A lysine in a loop is the only charged residue at this binding site on a RecA/RadA family phage recombinase from Betaproteobacteria. The sequence shown may be a single domain of that protein.

Target: MSFESHTVSAPDGAKPQLNDRVVLGSIIGVANGAGGGAGAAVTVAVSGLKLPPKYAVVVNPGQDATWFVSAKTAIGFNVTLTPRLAANTLAAGSFDVVITA

The binder is an antibody Fv with a heavy chain (HC) and a light chain (LC).

Starting design: VH: EVQLVESGGGLVQPGGSLRLSCAASGFTISNFSMNWVRQAPGKGLEWVGEIKSIFQDGTTHYAESVKGRFTISRDDSKNSLYLQMNSLKTEDTAVYYCAREPFLDTDDDGNYIESGPWGQGTTVTVSS VL: DIVMTQTPLSLSVTPGQPASISCKSSQSLLDEYGYNELNWVLQKPGQSPQRLIYEGSKRFSGVPDRFSGSGSGTDFTLKISRVEAEDVGVYYCMQDYDLPTFGQGTKLEIK

This is the structural model for those sequences.
Amino acid sequence: MSFESHTVSAPDGAKPQLNDRVVLGSIIGVANGAGGGAGAAVTVAVSGLKLPPKYAVVVNPGQDATWFVSAKTAIGFNVTLTPRLAANTLAAGSFDVVITA
Amino acid sequence: EVQLVESGGGLVQPGGSLRLSCAASGFTISNFSMNWVRQAPGKGLEWVGEIKSIFQDGTTHYAESVKGRFTISRDDSKNSLYLQMNSLKTEDTAVYYCAREPFLDTDDDGNYIESGPWGQGTTVTVSS
Amino acid sequence: DIVMTQTPLSLSVTPGQPASISCKSSQSLLDEYGYNELNWVLQKPGQSPQRLIYEGSKRFSGVPDRFSGSGSGTDFTLKISRVEAEDVGVYYCMQDYDLPTFGQGTKLEIK
């Protein structure tokens, strides 16, 4: 299976179109520090970019963690990692992001 | 606490060299674009150069007035930014500031962008 | 280089009165995404610079709402609705469309 995004465009009065999403880029191996204790989250800035007004970010956390993206701006965004199990402490490691628009 | 502290300024003769340092604390310096800005005595602000974040491959850019003479680098292990100044001229006399690009506040009050820190400045005097 | 021209270069204001500073660029600062790459920076006496406004009109966190920016393309304005004693200093516009350049600065003083 190919991993591509496609725009399906239709004339007026036709089915709603699905626009191809464009992968703006991916960043592999963004470093995160260790958590401050059991259940503690870590927030990492991904900055210094040039991003359109609207975009989505998907994260591969690289460890057994939940994630969310916040603070999306024209220059970057934050990734917050939280241990999936409250008893766990995040390891220092790395995560990946994919940015689409 | 997010902080930048410059050091390394001093008196130097024309044609000499000097290396300025900017120590960062409270954030990872390589994740951000960093700038050097200078201010000659009694004058306005002048952008000197930048080093982009690691997400933009750490690319550097310089004002034409310093290109070929100044080099910006950073050392991730020391969380520090540097400005190597060679072939100094009297026109390079200024207070030199390091500054981090803006960053969004991580609290849940909304999508505010933090201004980003500036250091206190370090004075470079180029004089015979 | 993009030339940034500020007017006036000096401004003396009675506390509580409004102030307005104009900034004109030698070329449009609208980028490919529709952002105006224009910032306003304040340097208070004896202090390091601080950023006030980005994208021509948006305030950074912690900047009082009496500061507002407007304009697009080549013409930009910073307004202070009610000047306070703490607002004294030199105001710079700065473009970030290409290699950054600053305006000459506008010195704001209290009468």

Numbering is sequential along each chain, and binder residues always carry HC or LC. All structures here are predicted, and the binding outcomes are computed from them rather than measured. Each mutant is made from and compared with the current lead, initially the starting design.

## Mutant 1

Problem: LC Tyr33, in CDR-L1, rests against target Lys50, Leu51 and Pro52. Does LC Tyr33→Val make the binder stickier?

Solution: No, it is predicted to be less sticky, and the tyrosine stays. The mutant cannot be placed reliably on the target. Valine is probably too short to cover this loop.

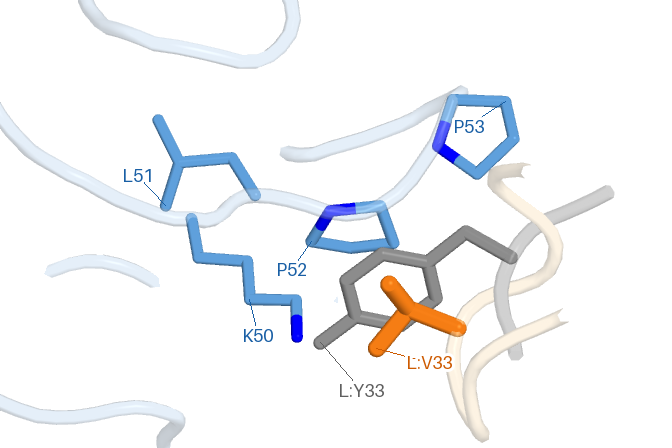
LC Tyr33→Val beside target Lys50 to Pro53, with the old side chain gray, the new one orange and the target blue. Throughout, dashed lines are the polar contacts of just the one model drawn; only those that persist from model to model count as bonds in the text.

## Mutant 2

Problem: Is there any binding benefit from LC Tyr33→Glu, which puts an acid in place of the ring touching target Lys50 to Pro52?

Solution: None. It is a predicted liability and is dropped. No dependable binding geometry emerges, and a negative charge near the lysine seems a poor substitute for aromatic packing.

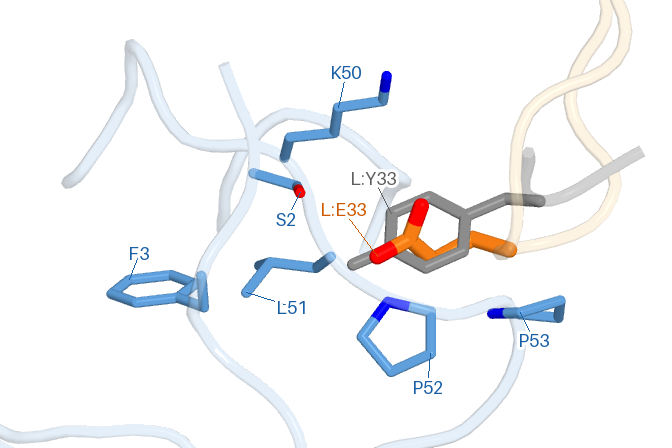
LC Tyr33→Glu with target Ser2, Phe3 and Lys50 to Pro53.

## Mutant 3

Problem: LC Tyr33→Ile offers the same target residues a branched hydrocarbon instead of a ring. How does this affect recognition?

Solution: Predicted recognition suffers, so the current lead stands. The mutant's placement is uncertain. Together, valine, glutamate and isoleucine suggest that this position needs tyrosine's reach and flat face, beyond simple hydrophobicity.

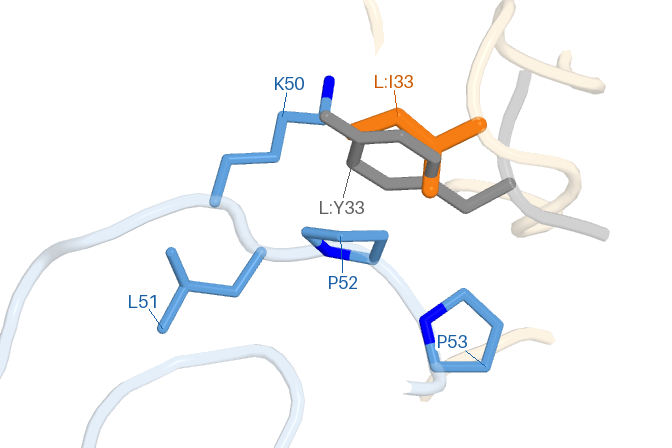
LC Tyr33→Ile with target Lys50 to Pro53.

## Mutant 4

Problem: LC Tyr35 hydrogen-bonds to the backbone of target Leu51 and Pro52 and lies against Pro52, Pro53 and Ala74. If the budget covers only improved binders, does LC Tyr35→Trp qualify?

Solution: It doesn't; predicted binding goes down. The modelled complex is too uncertain to show contacts, but tryptophan is bulkier and lacks the hydroxyl, so it probably cannot reproduce those bonds.

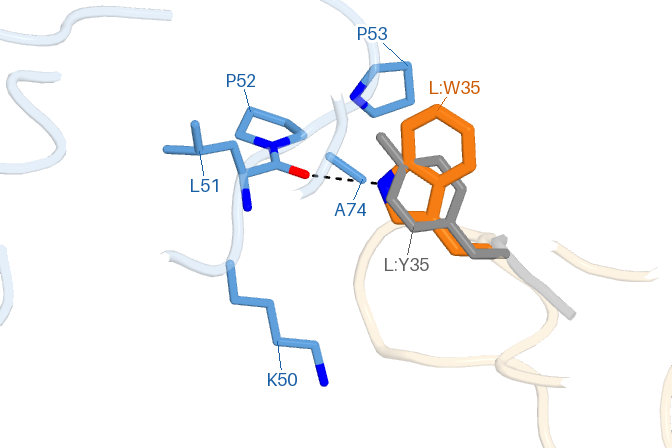
LC Tyr35→Trp with target Lys50 to Pro53 and Ala74.

## Mutant 5

Problem: LC Asp31, also in CDR-L1, forms a salt bridge with target Lys50. Does LC Asp31→Gln make the binder stickier?

Solution: No, it is computed to be less sticky, and the aspartate stays. No trustworthy arrangement is found. Neutral glutamine cannot form a salt bridge, so the lost charge pairing is the likely cost.

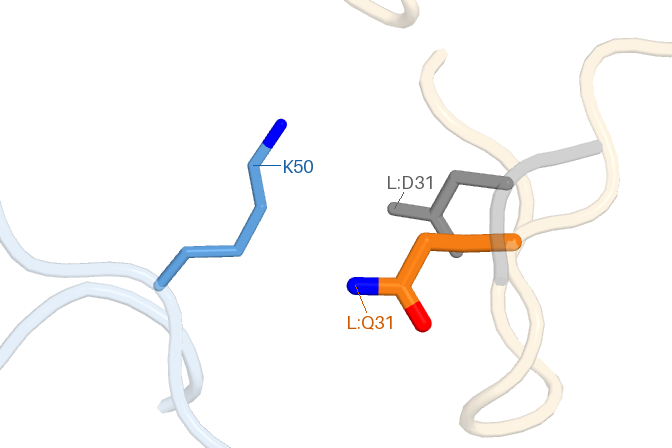
LC Asp31→Gln with target Lys50.

## Mutant 6

Problem: HC Asn31, in CDR-H1, hydrogen-bonds to the backbone of target Ala45. Any binding benefit from HC Asn31→Ile?

Solution: Neither benefit nor harm is predicted, and the current lead is kept. Isoleucine makes no consistent contact, while HC Leu104 trades its packing against target Thr73 for a backbone hydrogen bond to Ser47. The asparagine's bond appears dispensable, or else is compensated.

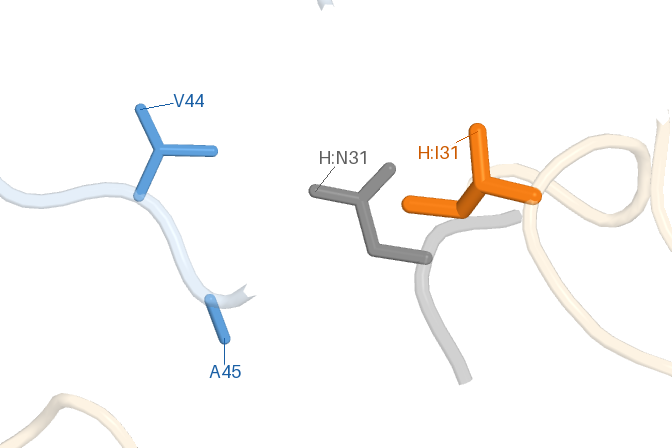
HC Asn31→Ile with target Val44 and Ala45.

## Mutant 7

Problem: LC Tyr35→His shrinks the side chain that bonds to the backbone of target Leu51 and Pro52. What happens to recognition?

Solution: Recognition is predicted to suffer, and the tyrosine remains. How this mutant would sit is unclear. With larger and smaller rings both losing ground, tyrosine's particular shape and hydroxyl probably matter.

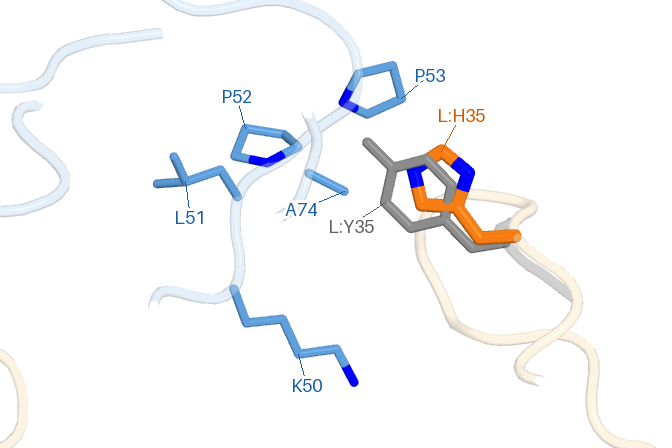
LC Tyr35→His with target Lys50 to Pro53 and Ala74.

## Mutant 8

Problem: HC Ser53, in CDR-H2, hydrogen-bonds to the backbone of target Ser47. Does HC Ser53→Gly qualify for a budget reserved for improvements?

Solution: It doesn't; predicted binding is flat, so the serine stays. Glycine has no lasting contact with the target, while LC Glu32 gains a salt bridge to target Lys50. Either the serine's bond contributes little or the new bridge offsets its loss.

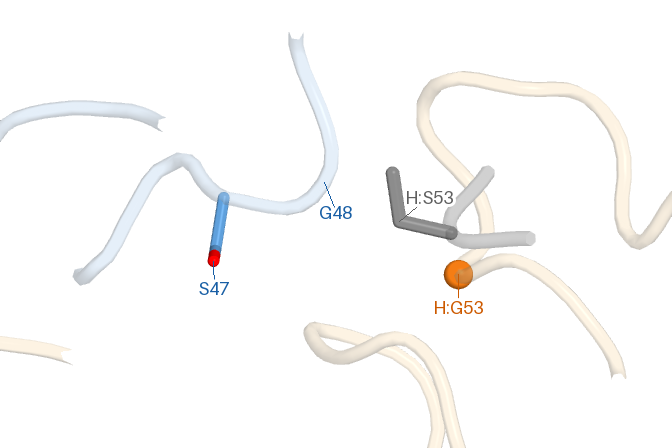
HC Ser53→Gly with target Ser47 and Gly48.

## Mutant 9

Problem: HC Pro102, in CDR-H3, only grazes target Ser47 and Ile75. Does HC Pro102→Tyr make the binder stickier?

Solution: Yes, it is predicted to be far stickier, and this mutant becomes the current lead. Tyrosine packs against target Thr73 and Ile75. HC Glu101 also gains contact with target Ile75, while target Ser47 gains packing from HC Phe103 and a backbone-to-backbone hydrogen bond with HC Asn31. HC Ile113 loses touch with target Thr73.

The ring probably covers nonpolar surface that proline leaves exposed. Removing proline's backbone constraint may also let its neighbours settle closer.

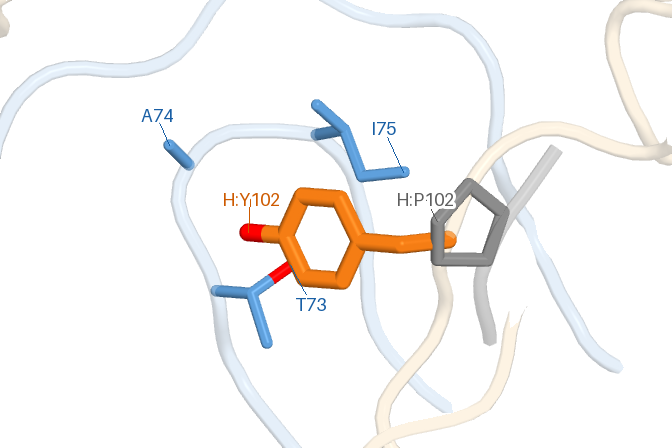
HC Pro102→Tyr with target Thr73, Ala74 and Ile75.

## Mutant 10

Problem: Any binding benefit from HC Ser53→Asp, which replaces the hydroxyl bonded to the backbone of target Ser47 with a carboxylate?

Solution: None. It is a large predicted liability and is discarded. The complex cannot be modelled with confidence. Since glycine is tolerated in the starting design, added bulk or charge is a likelier cause than the missing hydroxyl.

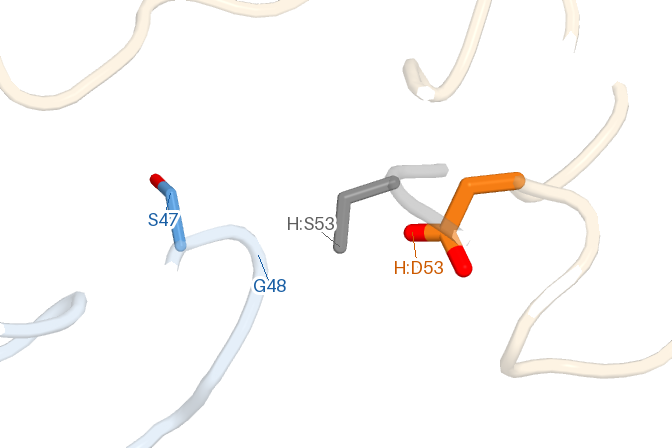
HC Ser53→Asp with target Ser47 and Gly48.

## Mutant 11

Problem: In the current lead, HC Leu104 of CDR-H3 leans on target Ala71 and Thr73. How does HC Leu104→Tyr affect recognition?

Solution: Modelled recognition suffers, so the leucine is retained. Tyrosine touches the same residues, and HC Ile113 regains contact with target Thr73. These contacts do not explain the decline.

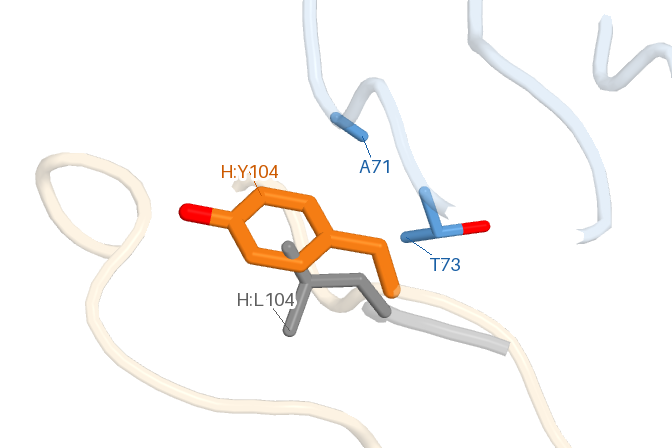
HC Leu104→Tyr with target Ala71 and Thr73.

## Mutant 12

Problem: HC Ser53→Glu places a longer acid where serine bonds to the backbone of target Ser47. With funds only for better binders, does it qualify?

Solution: It doesn't; predicted binding drops sharply. No credible docking results. Like aspartate, glutamate may crowd the target backbone or bury a charge without a partner.

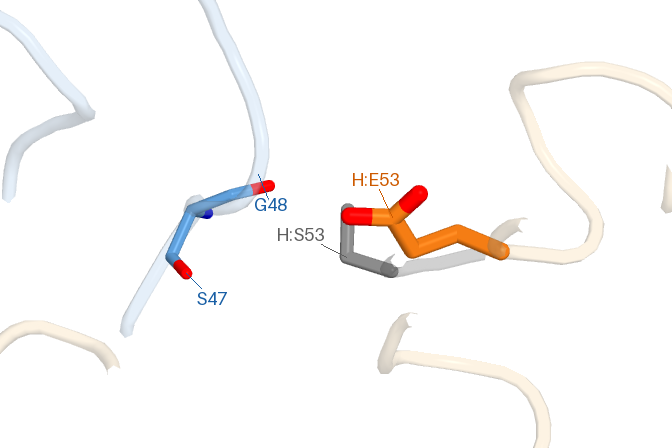
HC Ser53→Glu with target Ser47 and Gly48.

## Mutant 13

Problem: HC Phe103, in CDR-H3, lies across target strand residues Ala45, Ser47, Gly76, Phe77 and Asn78. Does HC Phe103→Val make the binder stickier?

Solution: No, it is expected to be far less sticky, and the phenylalanine stays. The mutant's binding mode is unresolved. Small residues such as alanine, serine and glycine likely leave a shallow hollow that a ring fills and valine cannot.

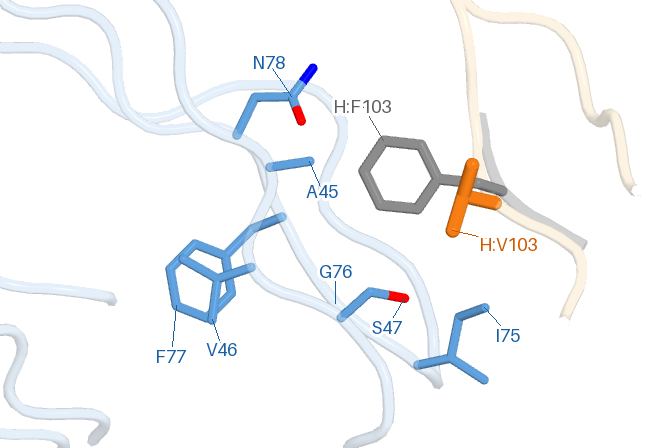
HC Phe103→Val with target Ala45 to Ser47 and Ile75 to Asn78.

## Mutant 14

Problem: HC Ser33, in CDR-H1, just brushes target Gly48. Any binding benefit from HC Ser33→Asn?

Solution: Yes, a predicted benefit, making this the current lead, with HC Tyr102 carried along. Asparagine also scarcely reaches target Gly48, and HC Gln56 loses a hydrogen bond to that residue's backbone. The contacts leave the gain unexplained.

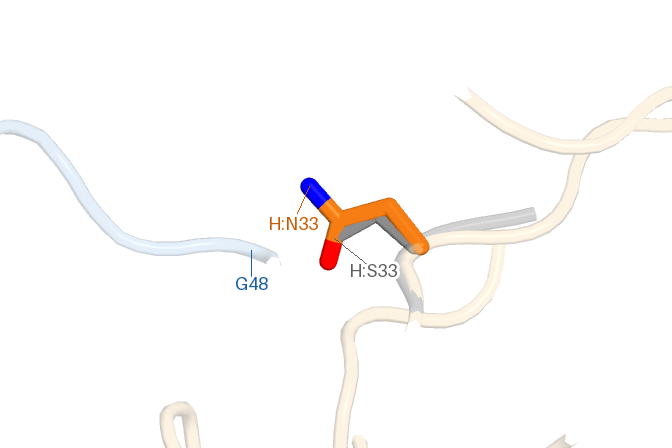
HC Ser33→Asn with target Gly48.

## Mutant 15

Problem: HC Tyr102 now rests against target Ile75. With HC Asn33 in place, what does the reversion HC Tyr102→Pro do to recognition?

Solution: Predicted recognition suffers greatly, and the current lead holds. Proline makes only glancing contact with target Ile75, although HC Asn33 now packs against target Gly48. The asparagine apparently cannot make up for losing the tyrosine.

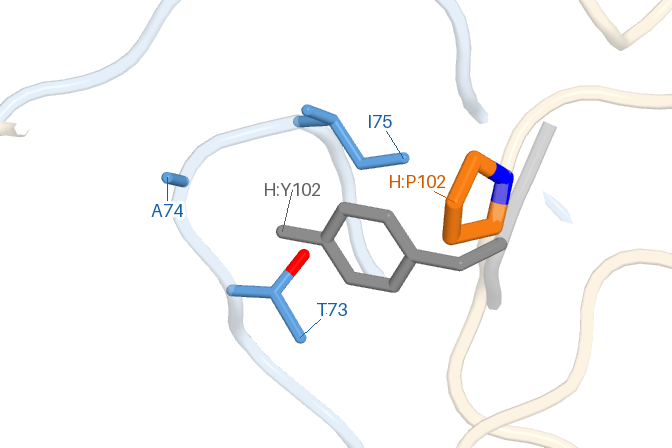
HC Tyr102→Pro with target Thr73, Ala74 and Ile75.

## What the target wants

The best design is HC Ser33→Asn/Pro102→Tyr. It is predicted to bind far better than the start, with moderate confidence in its modelled interface.

Final design: VH: EVQLVESGGGLVQPGGSLRLSCAASGFTISNFNMNWVRQAPGKGLEWVGEIKSIFQDGTTHYAESVKGRFTISRDDSKNSLYLQMNSLKTEDTAVYYCAREYFLDTDDDGNYIESGPWGQGTTVTVSS VL: DIVMTQTPLSLSVTPGQPASISCKSSQSLLDEYGYNELNWVLQKPGQSPQRLIYEGSKRFSGVPDRFSGSGSGTDFTLKISRVEAEDVGVYYCMQDYDLPTFGQGTKLEIK

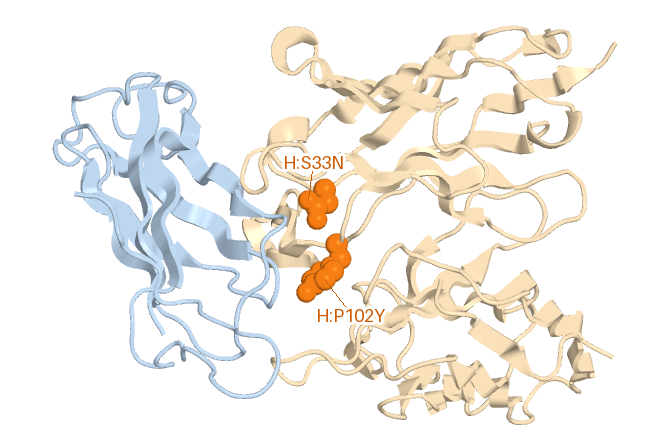
The final complex, with the target pale blue, the binder pale orange and the HC Ser33→Asn/Pro102→Tyr side chains as orange spheres.

The predictions favor aromatic rings in CDR-H3: HC Tyr102 against target Ile75, and HC Phe103 across the strands around target Ser47 and Gly76. They prefer leucine to tyrosine at HC 104 and asparagine to serine at HC 33, for reasons the contacts do not reveal.

Along the target loop from Lys50 to Pro53, they favor LC Tyr33 for packing, LC Tyr35 for packing and bonds to the backbone, and the negative charge of LC Asp31 beside the lysine. In the final model, LC Glu32 also pairs with that lysine, HC Phe55 covers target Ile27, Val30 and Val46, and HC Tyr112 meets target Ser70 and Ala71, but no mutant tests these positions.

HC 31 tolerates isoleucine, and HC 53 appears to need something small and neutral, such as serine or glycine. The predictions argue most strongly against an acid at HC 53, proline at HC 102 and valine at HC 103, and they disfavor every tested replacement of the CDR-L1 tyrosines.